The target was a DUF192 domain-containing protein from Chloroflexota.

Target sequence: MKIILFISAFFIFSCNLDNDLIDYYNNCDDTEIEFKTISIGLKNNLDYLPMRVFVAETQKQHERGLMCIRNLPEEVDGMIFNYELEQDRAFWMYKTYIPLSIIYFDKNGTAVSKSNMLPCKRDFFESKNSHKQRCYLESRNYSPTKNYINALEISKDNKFIRKIMSSKETEDIQLIINY

Starting minibinder: EIIVKFYDKNGELLDEFDLSGMDEEDRKLAKAIMRYLQENKDDIDSPNYKFAVQHLQKLLKKNGFKLPPYMIQ

Predicted complex (target, then binder):
């Protein structure tokens, strides 16, 4: 008798998950960080793409990134991460609900590496610690090949982004922040 | 010799520029920006389109071109 009641309660809970419960389960329930927006450009030898992006410049902003966001504002295409010192750490998708492309840039605005990144949501039976560890291990697939000073996370889906992310060529991609 | 043409919203030619005298990297960028503007005419009021126009204007001014009034926006 107790087992039947437990199973029925479990099915009710599982059948009625909503965004608030999913956010709670992924530790996304109440943190707010404000981001300014800027315009940037991406180019290669043939094509140009203007973008509107959030800016992450403080450590708190870097750590938050696009975590816990299901949708960006319509006019925002991603996030640019700016550092004062060169970095070598891979980005990760911990608590990130949306797929992103990442491009790492050196001090000259030249792309040094790029990867498509998949959401790293907590699995239903996964502990919080196992979730974090798995996302950390998966981040190895997104490692930069050289040091970088800027990183661009892109949520925009268009022909230019699909073309550059599917290409083996990386060093022809240039970031344009100040023109 | 590379000539780029600008048209108004009615399809009438407003101006053309000979890019042959530009620095090669600036010329490649100008052509890429102009292609973006041509392909995205339906979004002329968008922030990204306006930014691309401003970027092209700066690039053309850098290379000694005078901009027509319609590009001041």
């Amino acid at each position: 008798m107790k087992i039947i009641l437990f199973i029925s309660a479990f099915f009710i809970f599982s059948c009625n998950l909503d965004n608030d419960l999913i956010d709670y389960y992924n530790n996304c329930d109440d943190t707010e960080i404000e981001f300014k927006t800027i315009s940037i450009g991406l180019k290669n030898n043939l094509d140009y793409l203007p973008m509107r992006v959030f800016v992450a410049e403080t450590q708190k902003q870097h750590e938050r990134g696009l975590m816990c966001i299901r949708n960006l504002p319509e006019e925002v295409d991603g996030m640019i991460f700016n550092y004062e010192l060169e970095q070598d750490r891979a980005f990760w998708m911990y608590k990130t609900y949306i797929p992103l492309s990442i491009i790492y840039f050196d001090k000259n605005g030249t792309a040094v590496s790029k990867s498509n990144m998949l959401p790293c949501k907590r699995d239903f039976f996964e502990s919080k610690n196992s979730h974090k560890q798995r996302c950390y291990l998966e981040s190895r697939n997104y490692s930069p090949t050289k040091n970088y000073i800027n990183a661009l996370e892109i949520s925009k889906d268009n022909k230019f982004i699909r073309k550059i992310m599917s290409s083996k060529e990386t060093e022809d991609i240039q970031l344009i922040i100040n023109y | 010799e590379i000539i780029v043409k600008f048209y108004d919203k009615n399809g009438e030619l407003l101006d053309e520029f000979d890019l042959s005298g530009m620095d090669e990297e600036d010329r490649k960028l100008a052509k890429a920006i102009m292609r973006y503007l041509q392909e995205n005419k339906d979004d002329i009021d968008s922030p990204n389109y306006k930014f691309a126009v401003q970027h092209l204007q700066k690039l053309l001014k850098k290379n000694g071109f005078k901009l027509p009034p319609y590009m001041i926006q």

All structures and binding outcomes here are computer predictions, judged by how a model scored the interface, and none was measured.

The first variant combined P47V and Q57A, both in the binder's second helix, and it ranked better than the starting design. Pro47 had made no steady contact with the target, whereas Val47 just reached the target's Ser39, Arg52 and Glu75. Position 57 stayed out of the interface as either glutamine or alanine. Nearby, the binder's Ala52 began to pack on the target's Pro50. Either swap could have helped the helix settle against this surface, but their contributions could not be separated. Both were kept, and this variant became the parent sequence.

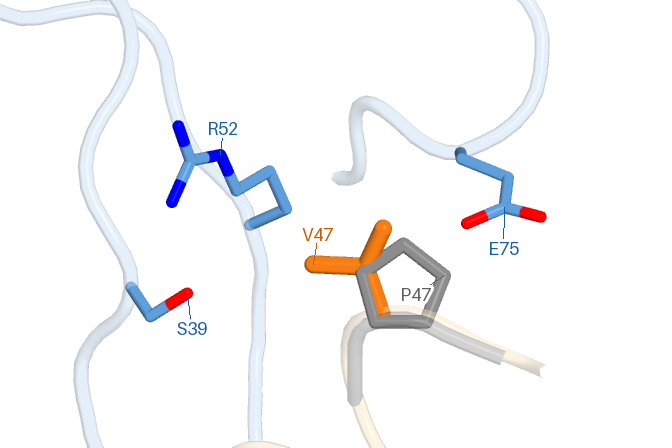
The P47V swap beside the target's Ser39, Arg52 and Glu75, with the old side chain in gray, the new one in orange and target residues in blue. Dashes in these pictures mark polar contacts in a single prediction; the text follows the consensus of the predictions, so the two can differ.

A32S in the first helix, together with V47I in the second, ranked about level with the parent sequence. Ala32 had rested on the target's Asp47, and serine kept that contact while adding a hydrogen bond to the backbone of the target's Leu46. The longer Ile47 packed on the target's Glu75 and hydrogen-bonded to it through its own backbone. The pose shifted, the added contacts brought no net benefit, and neither swap was retained.

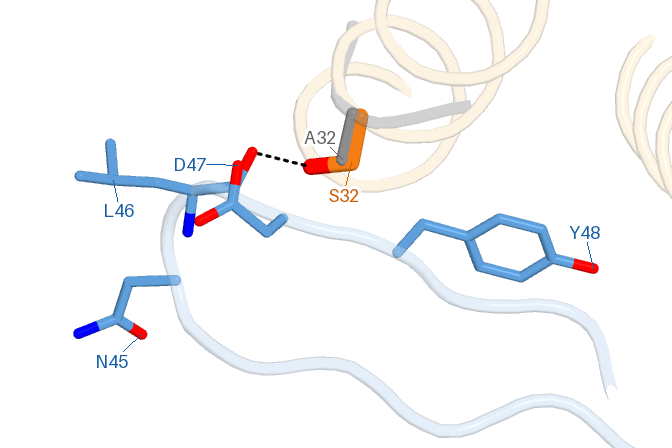
The A32S swap next to the target's Asn45, Leu46, Asp47 and Tyr48.

With N48H alone, in the second helix, the design was superior by the score. Asn48 had packed on the target's Pro50 and Met51 and hydrogen-bonded to Asp77 and the backbone of Arg52. Histidine gave up the backbone bond but kept the rest, and it also packed against the target's Glu75 and Asp77. The binder's Val47 settled onto Glu75 as well. An imidazole offers both a flat face and a hydrogen-bond donor, which probably suited a spot where nonpolar side chains met acidic ones. His48 joined the parent sequence.

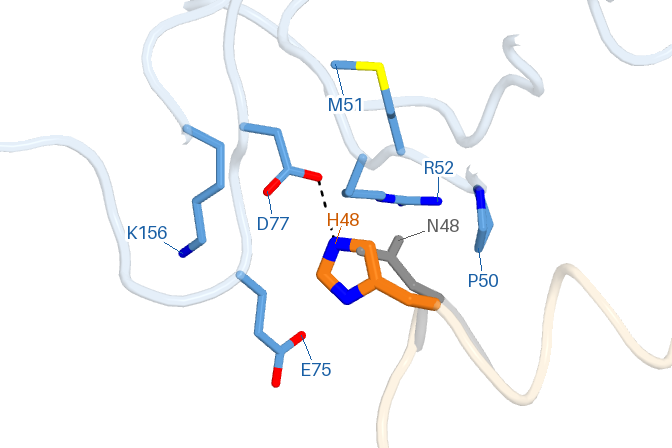
The N48H swap among the target's Pro50, Met51, Arg52, Glu75 and Asp77.

Pairing L29K with Y36F, both in the first helix, gave a variant that ranked far worse. Leu29 had lain against the target's Lys43, Tyr48 and Ile176, and lysine held on only to Ile176. Phe36 preserved the tyrosine's packing on the target's Tyr48 and Pro50 and also reached Phe160. The pose shifted, and although some new packing appeared, the binder's Arg35 lost its salt bridge to the target's Asp47. Placing a positive charge on a largely nonpolar patch beside a target lysine seemed the likelier problem, but the lost hydroxyl at position 36 may have mattered too. The variant was discarded.

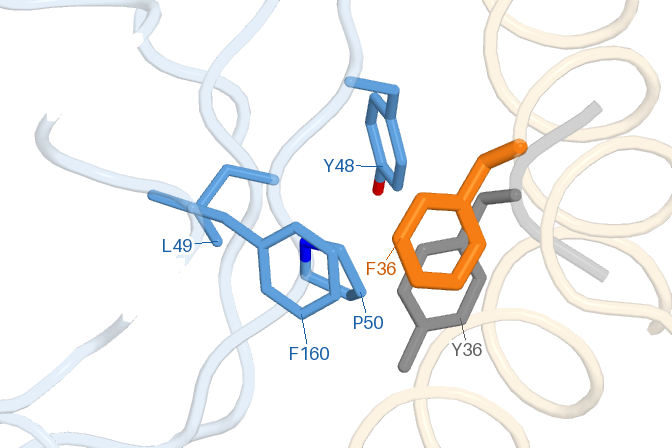
The Y36F swap near the target's Tyr48, Leu49, Pro50 and Phe160.

L29V with F51R also came out far inferior by the score. Leu29 had covered the target's Lys43, Tyr48 and Ile176, while Phe51, on the second helix, had packed on the target's Ser39 and Ile40. The model found no reliable placement for this variant, so there were no new contacts to interpret. Shortening one hydrophobic side chain and replacing another with a charged one may have undermined the footing of both helices. The parent sequence stood.

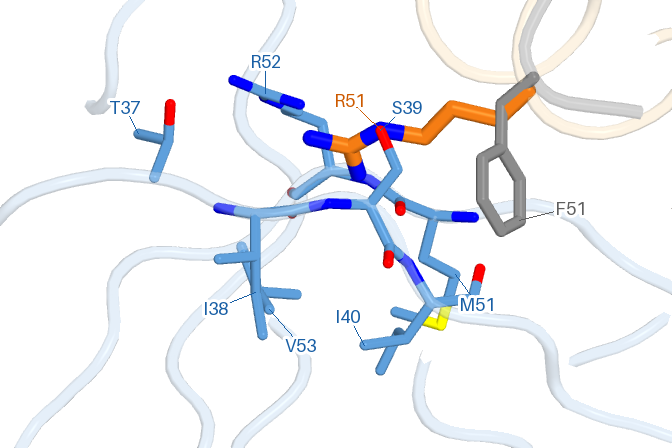
The F51R swap, laid onto the earlier design's pose, near the target's Ser39, Ile40, Met51 and Arg52.

The neighboring swaps F51S and A52L ranked far below the parent sequence, and again the docking was too uncertain to read. Serine removed the ring that had lain on the target's Ser39 and Ile40, and leucine added bulk where Ala52 had fitted against the target's Pro50. A gap, a clash or both could have been responsible. Neither swap was kept.

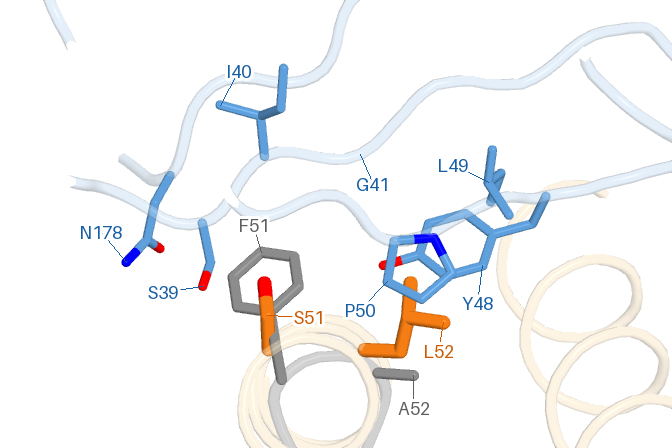
The F51S and A52L swaps, laid onto the earlier design's pose, near the target's Ser39, Ile40, Tyr48 and Pro50.

A variant carrying K28N and R35K in the first helix ranked better. Lys28 had had no steady partner, and Asn28 only brushed the target's Lys43 and Leu46. Lys35 kept the salt bridge that arginine had made with the target's Asp47 but lost the hydrogen bond to the Leu46 backbone. These small local changes did little to explain the gain, and the binder as a whole took up a different pose. In it, the binder's first strand paired with the target's N-terminal strand, a contact the starting design had lacked. That rearrangement may have been the real benefit, though it could not be assigned to either swap. Both entered the parent sequence.

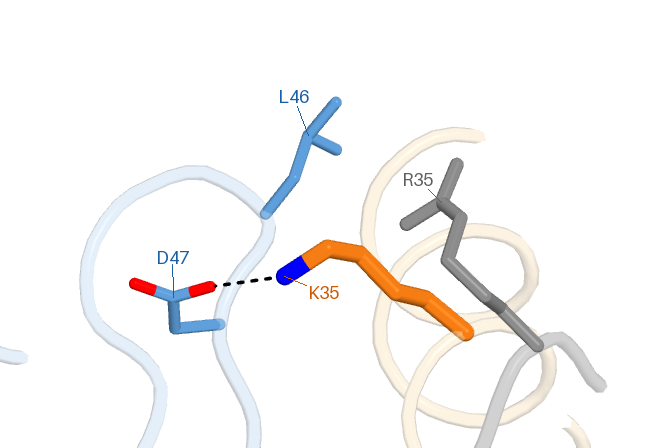
The R35K swap beside the target's Leu46 and Asp47, with the old binder laid onto the new pose.

On this new background, A32S with Y70E ranked worse. Ala32 now packed on the target's Lys43 and Leu46; serine lost Lys43 and hydrogen-bonded to the backbone of Asn45 and Leu46. Tyr70, in a loop near the binder's C-terminus, had rested on the target's Ile12, whereas glutamate found no steady partner. The pose shifted, taking the binder's Phe51 off the target's Arg52 and its His55 off the target's Ser39. Both swaps were dropped.

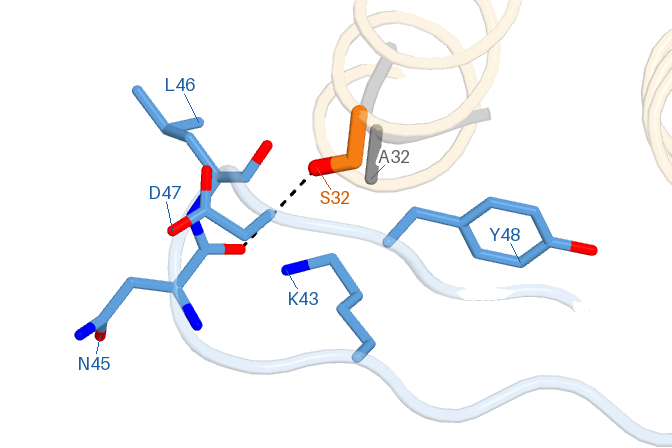
The A32S swap with the target's Lys43, Asn45, Leu46 and Asp47.

By itself, A32S was inferior by the score as well. Serine again traded the alanine's packing on the target's Lys43 for a hydrogen bond to the Leu46 backbone. The pose moved, and despite some new packing, binder Leu29 left target Tyr179, binder Phe51 left target Arg52, and binder His55 lost its bond to target Ser39. Satisfying the hydroxyl apparently pulled the binder out of a better arrangement. Since serine had been tolerated alongside V47I in the earlier pose, the cost seemed to depend on context. Ala32 stayed.

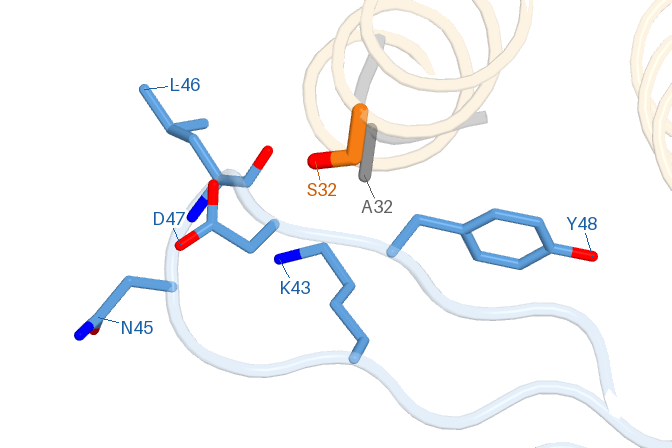
The A32S swap on its own, facing the target's Lys43, Asn45, Leu46 and Tyr48.

K66E, a charge reversal in a binder loop, left the ranking essentially unchanged. Neither lysine nor glutamate made a steady contact with the target, which probably explained the indifference. The parent sequence kept Lys66.

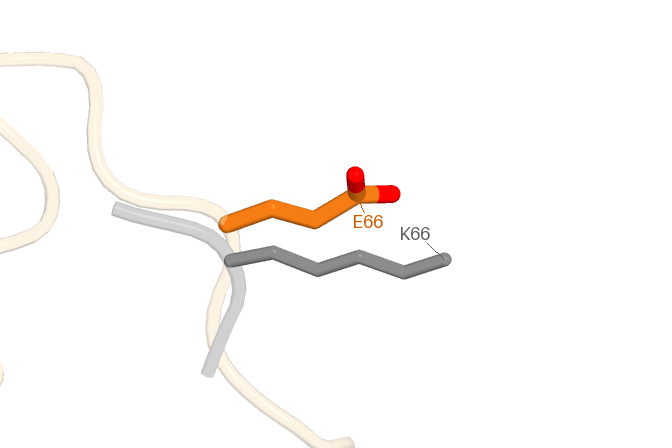
The K66E swap, with no target residue close enough to be drawn.

Combining Y7F with A32S produced a variant that ranked worse. Tyr7, in the binder's first strand, had packed on the target's Ile4 and Phe6 and made backbone hydrogen bonds with Leu5 and Ile7, but Phe7 held no steady contact. Ser32 bonded to the backbone of the target's Asn45 and Leu46, and the pose shifted with the same losses at the binder's Leu29, Phe51 and His55 as with A32S alone. The serine could therefore have accounted for the decline, and the variant was set aside.

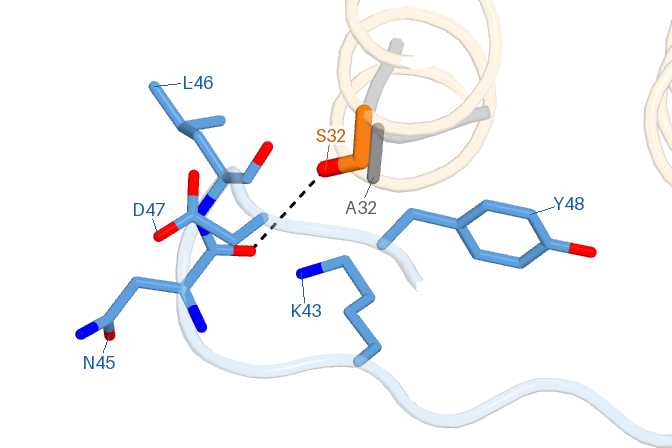
The A32S swap, made together with Y7F, near the target's Lys43, Asn45 and Leu46.

Y7F alone ranked about the same as the parent sequence. Phenylalanine lost the tyrosine's packing on the target's Ile4 and Phe6, yet the backbone still paired with the target, now at Ile7 and Ala9. This suggested that the hydroxyl was dispensable, and it supported serine as the cause of the preceding decline. With nothing gained, Tyr7 remained.

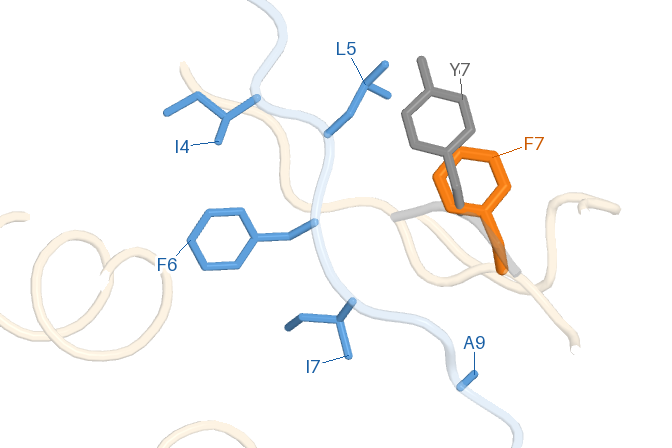
The Y7F swap alongside the target's Ile4, Leu5, Phe6, Ile7 and Ala9.

Two loop swaps, K9F and I72M, together proved inferior by the score. Neither position made steady contact with the target before or after. The pose nevertheless shifted, with the binder's Leu29, Ala32 and Phe51 losing the target's Tyr179, Lys43 and Arg52, respectively, while some other packing formed. Local contacts did not explain why, and the swaps were not carried forward.

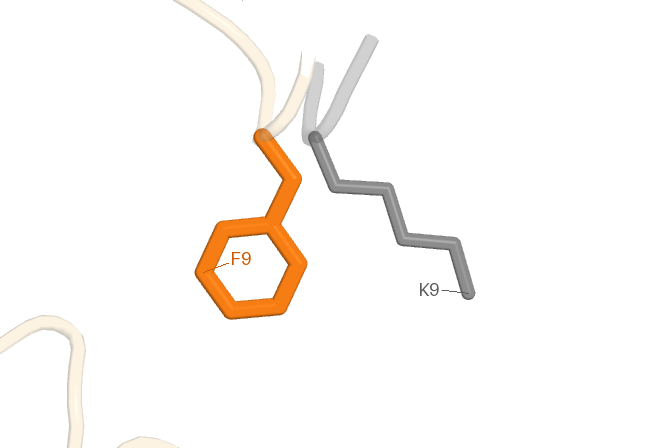
The K9F swap, with the old binder laid onto the new pose and no target residue close enough to be drawn.

L29Y with K31E, both in the first helix, ranked far worse. Leu29 had nestled against the target's Tyr48, Ile176 and Tyr179, and tyrosine abandoned that patch for the target's Lys43 and Gln174. Lys31 had only grazed the target's Met1 and Leu46, and glutamate still grazed Leu46. As the pose shifted, the binder's Lys62 also came off Tyr179. The ring was plausibly a poor fit for the space leucine had filled, although the charge reversal could not be excluded. The parent sequence was unchanged.

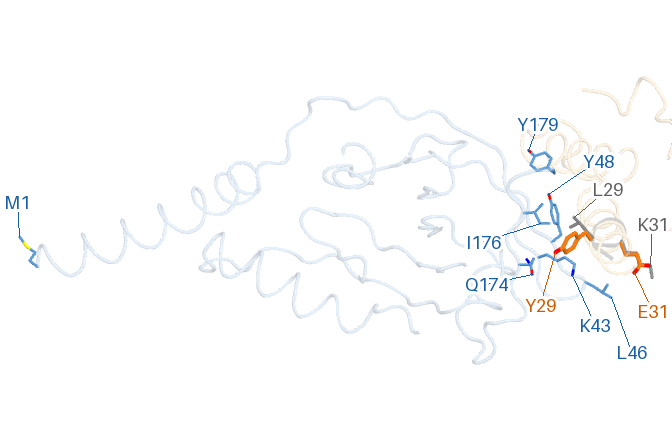
The L29Y and K31E swaps near the target's Lys43, Leu46, Tyr48, Gln174, Ile176 and Tyr179.

The score barely distinguished L14F with K62R from the parent sequence. Leu14, in the binder's second strand, had been in marginal contact with the target's Ile7, and phenylalanine lost even that. Arg62, in the second helix, kept the lysine's packing on the target's Tyr179 and added a hydrogen bond to the backbone of Asn178. The binder's His48 also gained a bond to the target's Lys156. Once more, extra hydrogen bonds did not lift the ranking, and neither swap was adopted.

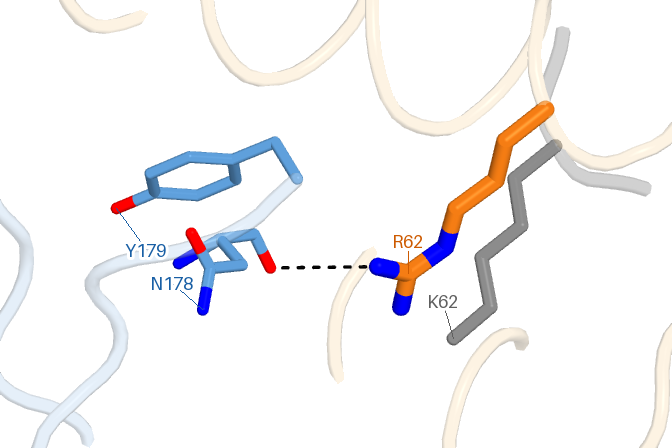
The K62R swap beside the target's Asn178 and Tyr179.

For L29M with K50G, the result was far inferior by the score. Met29 kept the target's Ile176 and reached Lys43 but lost Tyr48 and Tyr179. Lys50, in the second helix, had packed on the target's Phe11, and glycine made no steady contact. The binder's His55 gained packing on the target's Tyr48 but lost its hydrogen bond to Tyr179, which the binder's Lys62 also left. Flexible methionine may have filled the leucine's site poorly, and glycine may have loosened the helix. Both were rejected.

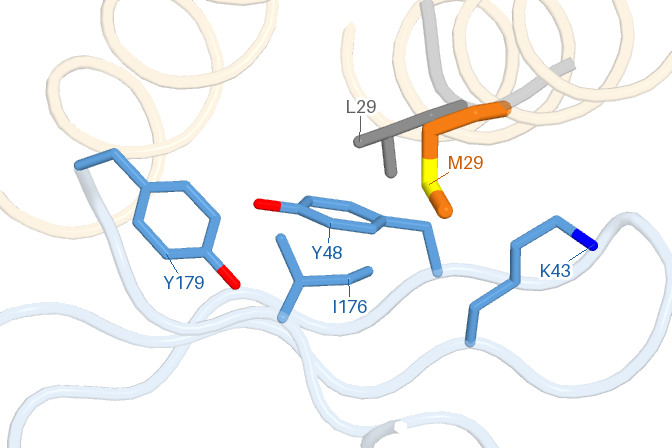
The L29M swap among the target's Lys43, Tyr48, Ile176 and Tyr179.

The best design overall carried K28N, R35K, P47V, N48H and Q57A. It ranked far better than the starting design, and its interface was predicted with confidence.

Final sequence: EIIVKFYDKNGELLDEFDLSGMDEEDRNLAKAIMKYLQENKDDIDSVHYKFAVQHLAKLLKKNGFKLPPYMIQ

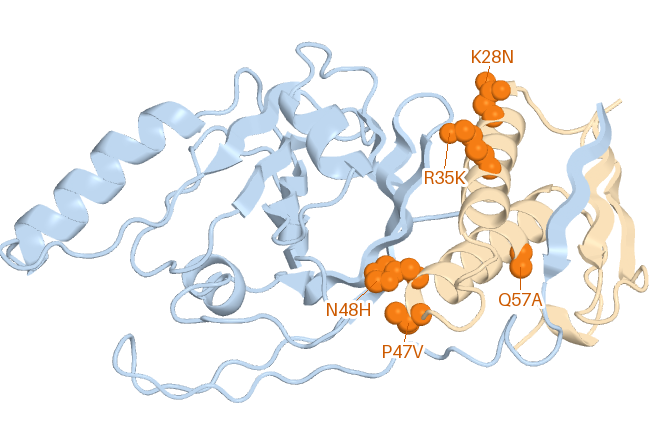
The whole final complex, with the target in pale blue, the binder in pale orange and the side chains that differ from the start as orange spheres.

For this target, the predictions favored two helices covering the surface around its Tyr48, Pro50 and Tyr179, with a binder strand paired to its N-terminus. On the binder's first helix, they favored leucine at 29 against the target's Tyr48, Ile176 and Tyr179, a small nonpolar alanine at 32, and a positive side chain at 35 facing the target's Asp47. The binder's Ile33 and Tyr36 completed the packing on Tyr48. On the second helix, the clearest isolated gain was histidine at 48, bonded to the target's Asp77. The favored arrangement also had a phenyl ring at 51 against the target's Leu17, Ser39 and Arg52, a small residue at 52 over Pro50, and histidine at 55 bonded to Ser39, Tyr48 and Tyr179, although that histidine was never varied.

The predictions argued against serine at binder position 32 in the final pose. Every variant that replaced Leu29 or Phe51 ranked far worse, so both looked worth preserving, with the caveat that each was only changed alongside another swap. Binder positions 7 and 66 tolerated the swaps tried singly there. Added hydrogen bonds were no guarantee of better predicted binding, particularly when they came at the expense of the existing packing.